User: The target is ribosome maturation factor RimM from Thermoflavifilum.

Target sequence: MARLVTGYAENYYPVGKIVGVRGIRGEMVVQHTMGEDPVLDQWEVVFIELRKHSFIPYFIQSAQLPNTHELWLQLQEIQTREQALPLIHKQLYLPEEEFRARAPHSPFQLLGYEIHIQDKSSPGCLGLVEEIIEAPTQLILKTFYQQKEILIPLNEQTWVATDSRKRQLHLRLPEGLLDVYL

Starting minibinder: SSPPERLKEVIGEHISKLPEDVAAILMFFLNIQLESAMSEIDPGDPEQLRAALQKVLRRMKMIVNAYMGDYFRDHPEDRAKYADTISDILNLN

Predicted complex (target, then binder):
């Protein structure tokens, strides 16, 4: 039995945000979040979240990396500037398997990782990485601890280790950070 | 009629049974997919033609699945009404 399962049970990972349009043919400028060395070879489809949790496939005519942070996409369905303009500010996504293959160095690979604190006052798993917020000089991890939203900076001072096999992120928190949330 | 026209007619017959606004969008994408696929091949080569039409079919199944899923978020009561039509599309060869 084939059932329609759009956004259901499929984990979609963010790969960028449309921020502009190039030329009259509707090529789009994407501020991408795929990290270093994204794999563009034979890339067929990307998903655009047109409204909350509605992931619509768009088929790629061409993809280029003019620099480390921009991705230029021409989509088959978007052939004019007028068609591209409504898509500005929309987020682009890939399903989990394709995301792992195409964006191996993306910080968003950490979504769903267990957060483990090496501070002796807070041993063990704090929670899961529920959201990642990109800030200019660091990442901010969002998790829930004792039903409270906790924002944790991830940078060279807080990072200890990443265990990709166990999907665990080991951190050293600034003293007193958790006390603020209690 | 030609194989691309036959595929368009077969898929289009099923699409016409879906909600009117969704059906119009799906037909728009079908035309785009057919035009793109045919421009990439020598249509006189039967192997290239067959592969291109299979690609269009595969992609249309993805598009139908996505747009009907989005439709059902607003119209959950209609799932049973369109289930057979969607299944017919998804099982096309």
């Amino acid at each position: 039995m084939a059932r329609l399962v759009t956004g259901y049970a499929e984990n979609y990972y963010p790969v960028g945000k449309i921020v502009g349009v190039r030329g009259i043919r509707g090529e789009m400028v994407v501020q991408h979040t795929m990290g270093e060395d994204p794999v563009l070879d034979q890339w067929e489809v990307v998903f655009i979240e047109l409204r909350k949790h509605s992931f619509i496939p768009y088929f790629i005519q061409s993809a280029q990396l003019p620099n480390t942070h921009e991705l230029w996409l021409q989509l088959q369905e978007i052939q004019t500037r007028e068609q591209a303009l409504p898509l500005i500010h929309k987020q682009l996504y890939l399903p989990e398997e394709e995301f792992r293959a195409r964006a191996p160095h993306s910080p968003f690979q950490l979504l769903g990782y267990e957060i483990h604190i090496q501070d002796k006052s807070s041993p063990g798993c704090l929670g899961l990485v529920e959201e990642i917020i990109e800030a200019p000089t660091q990442l901010i991890l969002k998790t829930f601890y004792q039903q409270k939203e906790i924002l944790i900076p991830l940078n060279e001072q807080t990072w200890v280790a990443t265990d990709s096999r166990k999907r665990q992120l080991h951190l050293r928190l600034p003293e007193g950070l958790l006390d603020v949330y209690l | 009629s030609s194989p691309p026209e036959r595929l368009k007619e077969v898929i289009g017959e099923h699409i016409s049974k879906l909600p009117e606004d969704v059906a119009a969008i799906l037909m728009f994408f079908l035309n785009i997919q057919l035009e793109s696929a045919m421009s990439e091949i020598d249509p006189g080569d039967p192997e290239q033609l067959r592969a291109a039409l299979q690609k269009v079919l595969r992609r249309m199944k993805m598009i139908v699945n996505a747009y009907m899923g989005d439709y059902f978020r607003d119209h959950p009561e209609d799932r049973a009404k369109y289930a057979d039509t969607i299944s017919d599309i998804l099982n096309l060869n």

Every structure and binding outcome discussed here comes from computation rather than experiment.

For the first round, I'm thinking about Ile63→Leu in the binder's third helix, where isoleucine rests against target Phe59. Worth it?

Expert: Probably, yes. A gain in binding is predicted. Leucine keeps that contact and also reaches target Pro57, so moving the side chain's branch point seems to improve the fit to this nonpolar patch. This becomes the running best.

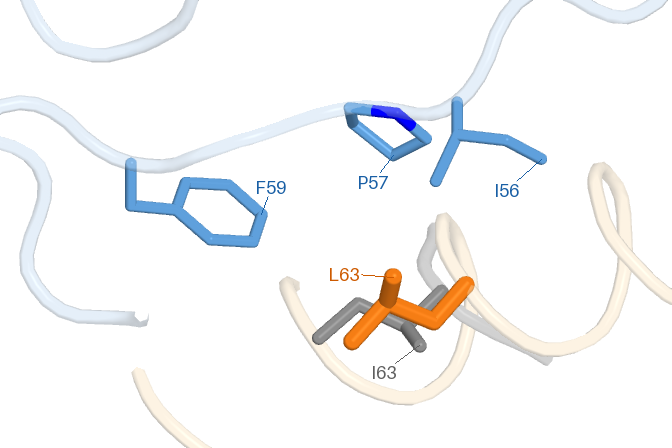
Binder Ile63→Leu, with the old side chain in gray, the new one in orange, and target Ile56, Pro57 and Phe59 in blue. Here and below, any dashes link polar atoms that lie close in one sampled model; some don't hold up in repeat predictions, and the text doesn't count them.

User: Binder Tyr67 lies against target Ile56. Judge the Tyr67→Phe variant: does binding drop?

Expert: No, it is predicted to hold steady. The ring still meets Ile56, suggesting that the hydroxyl adds little. Binder Phe29 also picks up a contact with target Tyr58, but the change is not kept.

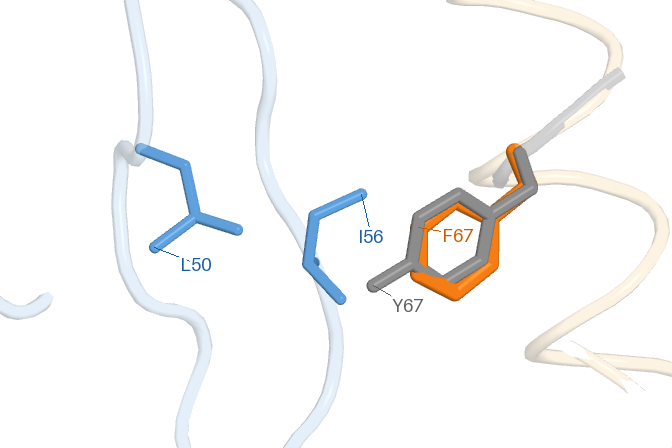
Binder Tyr67→Phe beside target Leu50 and Ile56.

User: Binder Arg73 hydrogen-bonds to the backbone of target Lys52 and His53 and leans on His53, though it sits near the target's positive Arg51. How would binding shift with Arg73→Ala?

Expert: It would likely weaken, according to the prediction. Alanine has no lasting target contact, and losing the hydrogen bonds and packing probably outweighs any relief from charge repulsion. Arg73 stays.

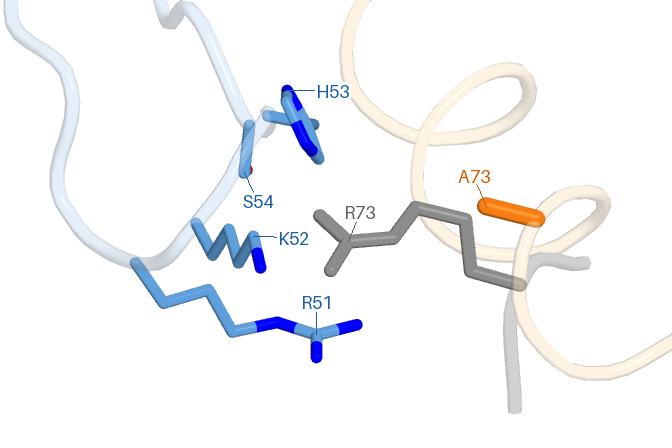
Binder Arg73→Ala with target Arg51, Lys52, His53 and Ser54.

User: In the binder's second helix, Phe29 touches target Glu77. Say we engineer in Phe29→Arg. Gain, loss, or no real change?

Expert: A predicted gain. Arginine still touches Glu77, forms a salt bridge with it, and hydrogen-bonds to the backbone of target Pro57. The benefit could come from these bonds or from removing a greasy ring beside a charged group. Arg29 joins Leu63 in the running best.

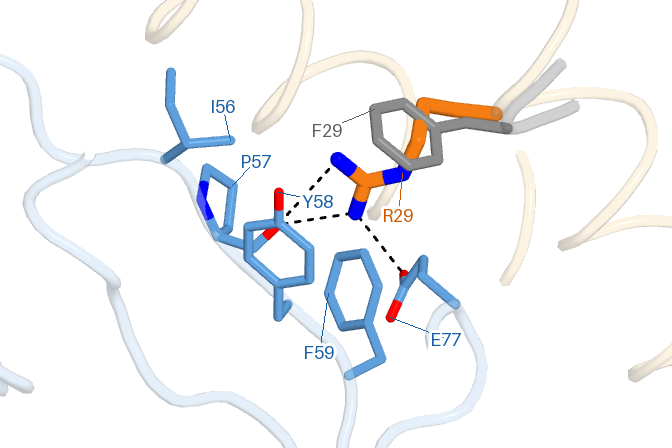
Binder Phe29→Arg near target Pro57, Tyr58 and Glu77.

User: Ile15, in the binder's first helix, has no stable contact with the target. Is Ile15→Ala worth it?

Expert: Not for binding; no change is expected. Alanine makes no contact either, as fits a position away from the interface. The running best keeps Ile15.

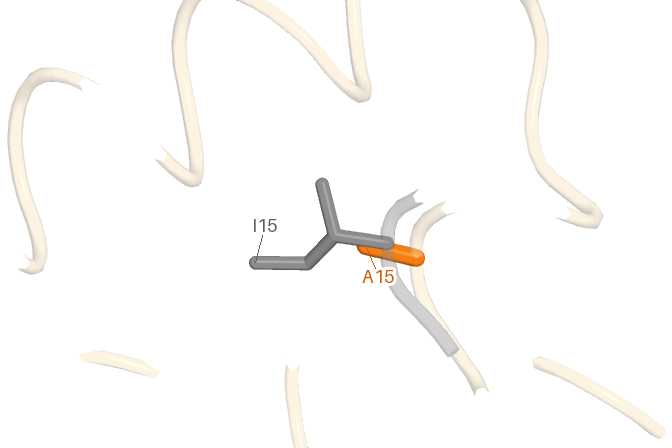
Binder Ile15→Ala, with no target residue close enough to draw.

User: Binder Arg29 pairs with target Glu77 and bonds to the backbone of target Pro57. Judge Arg29→Gly: does binding drop?

Expert: No, modelled binding holds steady. Glycine loses those contacts, and the hydrogen bond from binder Gln33 to Glu77 goes too. This suggests that the earlier gain owes more to removing phenylalanine than to arginine's bonds. The running best retains Arg29.

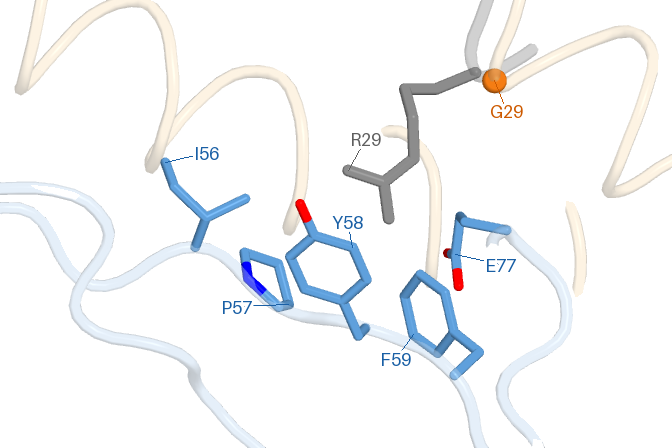
Binder Arg29→Gly near target Pro57, Tyr58 and Glu77.

User: Ala24, in the binder's second helix, does not engage the target. How would binding shift with Ala24→Glu?

Expert: It is not expected to shift. Glutamate finds no target partner, so the added charge is probably too distant to matter. Ala24 remains.

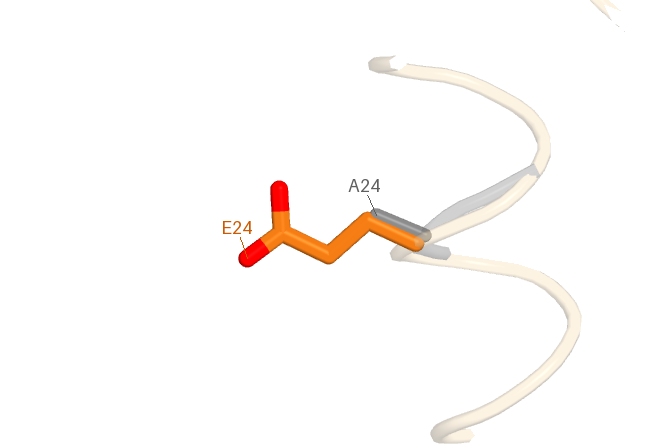
Binder Ala24→Glu, with no target residue within drawing range.

User: Arg79, in the binder's fourth helix, hydrogen-bonds to target Tyr8. Say we make Arg79→Phe. Gain, loss, or no real change?

Expert: No real change in computed binding. Phenylalanine makes no lasting target contact, which implies that the bond to this loop residue contributes little. The change is set aside.

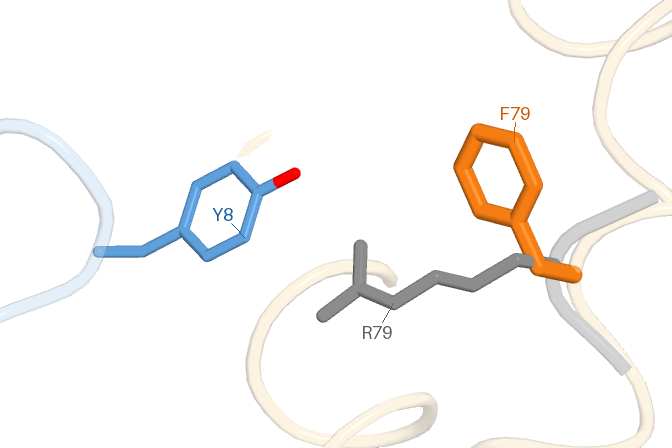
Binder Arg79→Phe beside target Tyr8.

User: Binder Gln33 touches target Phe59 and hydrogen-bonds to target Gln76 and Glu77. I'm considering Gln33→Phe for this round. Worth it?

Expert: Probably not; binding is predicted to fall. The ring touches all three residues but cannot make the hydrogen bonds, and binder Ile32 loses contact with Glu77. A bulky nonpolar group appears to suit this polar loop poorly. Gln33 stays.

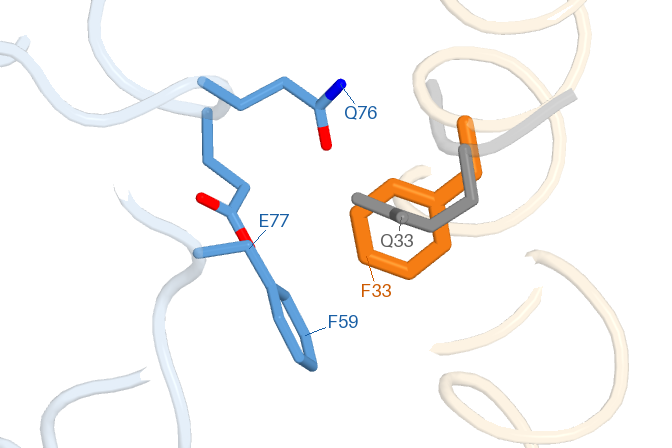
Binder Gln33→Phe with target Phe59, Gln76 and Glu77.

User: In the binder's third helix, Arg59 lies against target Glu44 and Phe59, forming a salt bridge with Glu44 and a hydrogen bond to target Gln76. Judge Arg59→Thr: does binding drop?

Expert: Yes, it drops in the prediction. Threonine keeps only the Phe59 contact, and binder Ile32 parts from target Glu77. A short, neutral side chain probably lacks the reach and charge that suit this spot. Arg59 is retained.

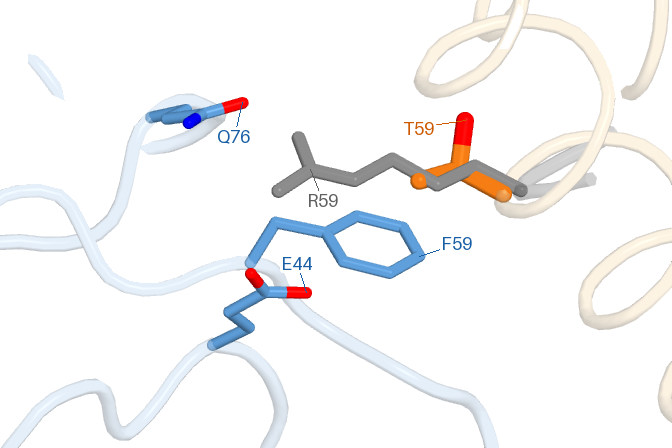
Binder Arg59→Thr with target Glu44, Phe59 and Gln76.

User: Given that same arginine's contacts with target Glu44, Phe59 and Gln76, how would binding shift if the binder took on Arg59→Lys?

Expert: Predicted binding stays about the same. Like threonine, lysine keeps only the Phe59 contact, so its direct contacts don't explain the difference. Its length or its positive charge near Glu44 may be enough without a fixed salt bridge. The running best still carries Arg59.

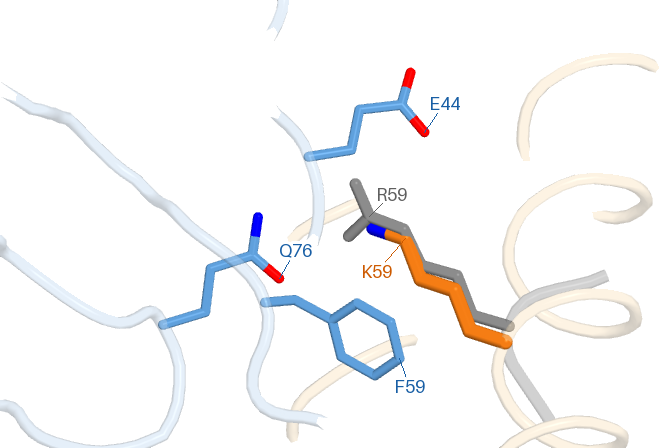
Binder Arg59→Lys with target Glu44, Phe59 and Gln76.

User: Ala83, in the binder's fourth helix, has no regular target partner. Say we introduce Ala83→Ser. Gain, loss, or no real change?

Expert: No real change is predicted. Serine's hydroxyl finds no partner on the target either, presumably because it lies outside the interface. Ala83 remains.

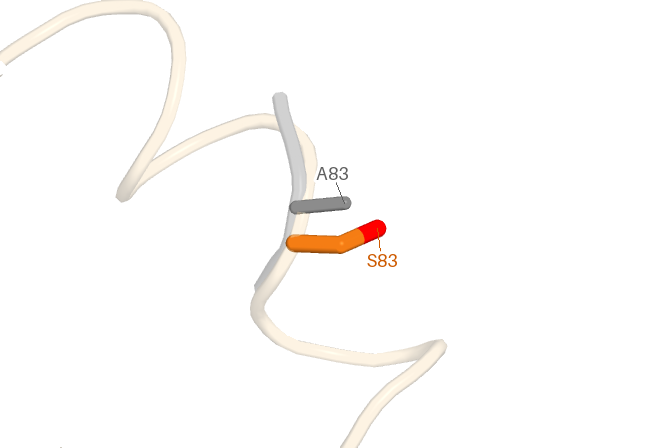
Binder Ala83→Ser, with no target residue near enough to show.

User: Back to binder Gln33, which meets target Phe59 and bonds to target Gln76 and Glu77. Is Gln33→Glu worth it?

Expert: Not for binding; it is expected to stay level. Glutamate keeps the Phe59 contact and the Gln76 bond, but puts a negative charge near Glu77. Binder Ser36 gains packing against Gln76, while binder Met62 and Ala66 lose touch with target Val45 and Ile56, respectively. Keeping glutamine's shape and some hydrogen bonding may be why glutamate is tolerated where phenylalanine is not. Gln33 stays.

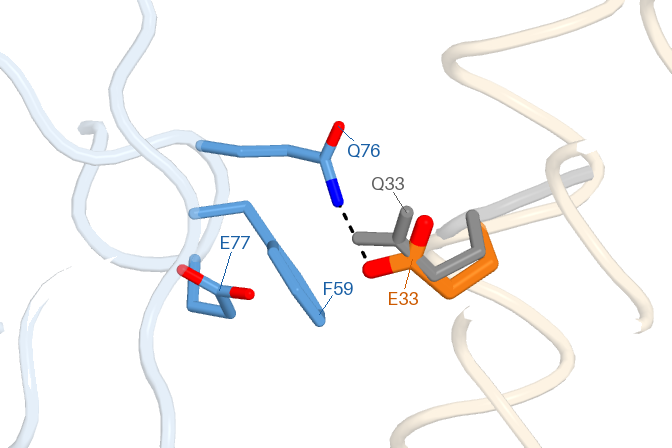
Binder Gln33→Glu with target Phe59, Gln76 and Glu77.

User: Asp70, in the binder's third helix, makes a salt bridge and a backbone hydrogen bond with target Arg51, and also bonds to target Ser54. Judge Asp70→Gly: does binding drop?

Expert: No, computed binding holds steady. Only the backbone bond survives, and binder Arg73 loses its bond to target Lys52. The contacts don't readily explain this tolerance, though binder Asp74 also pairs with Arg51 and may suffice. Asp70 is kept.

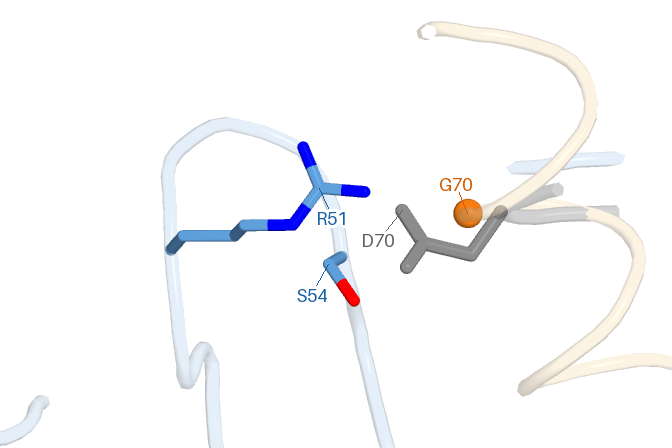
Binder Asp70→Gly beside target Arg51 and Ser54.

User: Binder Arg29 spans target Glu77 and the backbone of target Pro57. How would binding shift with Arg29→Trp?

Expert: It is predicted to weaken. Tryptophan presses against target Tyr58 and Glu77 without the salt bridge or backbone bond. Since glycine also lacks those bonds at no apparent cost, the likelier problem is aromatic bulk, as with phenylalanine. Arg29 stays.

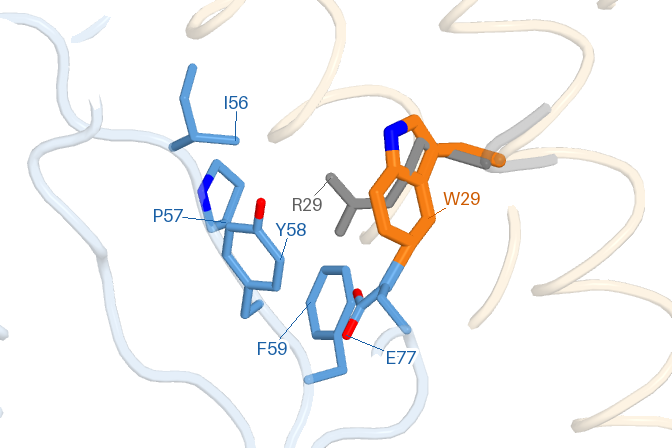
Binder Arg29→Trp near target Pro57, Tyr58 and Glu77.

User: Which design comes out best overall?

Expert: The Phe29→Arg/Ile63→Leu design. It is predicted to bind better than the start, and its interface is modelled with confidence.

Final sequence: SSPPERLKEVIGEHISKLPEDVAAILMFRLNIQLESAMSEIDPGDPEQLRAALQKVLRRMKMLVNAYMGDYFRDHPEDRAKYADTISDILNLN

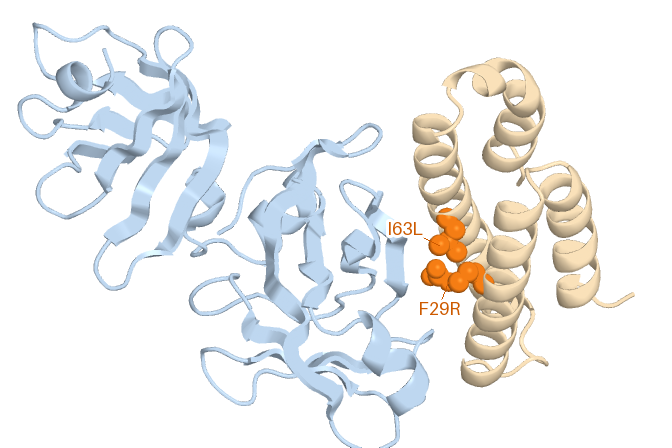
The final complex, with the target in pale blue, the binder in pale orange, and the Phe29→Arg/Ile63→Leu side chains as orange spheres.

User: What does this target want from a binder?

Expert: The predictions favor nonpolar side chains over the target strand bearing Ile56, Pro57 and Phe59. On the binder, that means leucine over isoleucine at 63 and either tyrosine or phenylalanine at 67, alongside the untested Met62 and Ala66.

Around that patch, they favor polar binder residues: glutamine or glutamate at 33 facing target Gln76, a long positive side chain at 59 near target Glu44, and arginine at 73 reaching the backbone around target His53. Binder Ser36, Arg58 and Asp74 add polar contacts whose importance is untested. At binder position 29, arginine and glycine do about equally well, and the side-chain bonds at 70 and 79 appear individually dispensable.

For predicted binding, the things to avoid in the binder are bulky aromatics at 29 or 33, beside target Glu77, and short, neutral replacements at 59 or 73.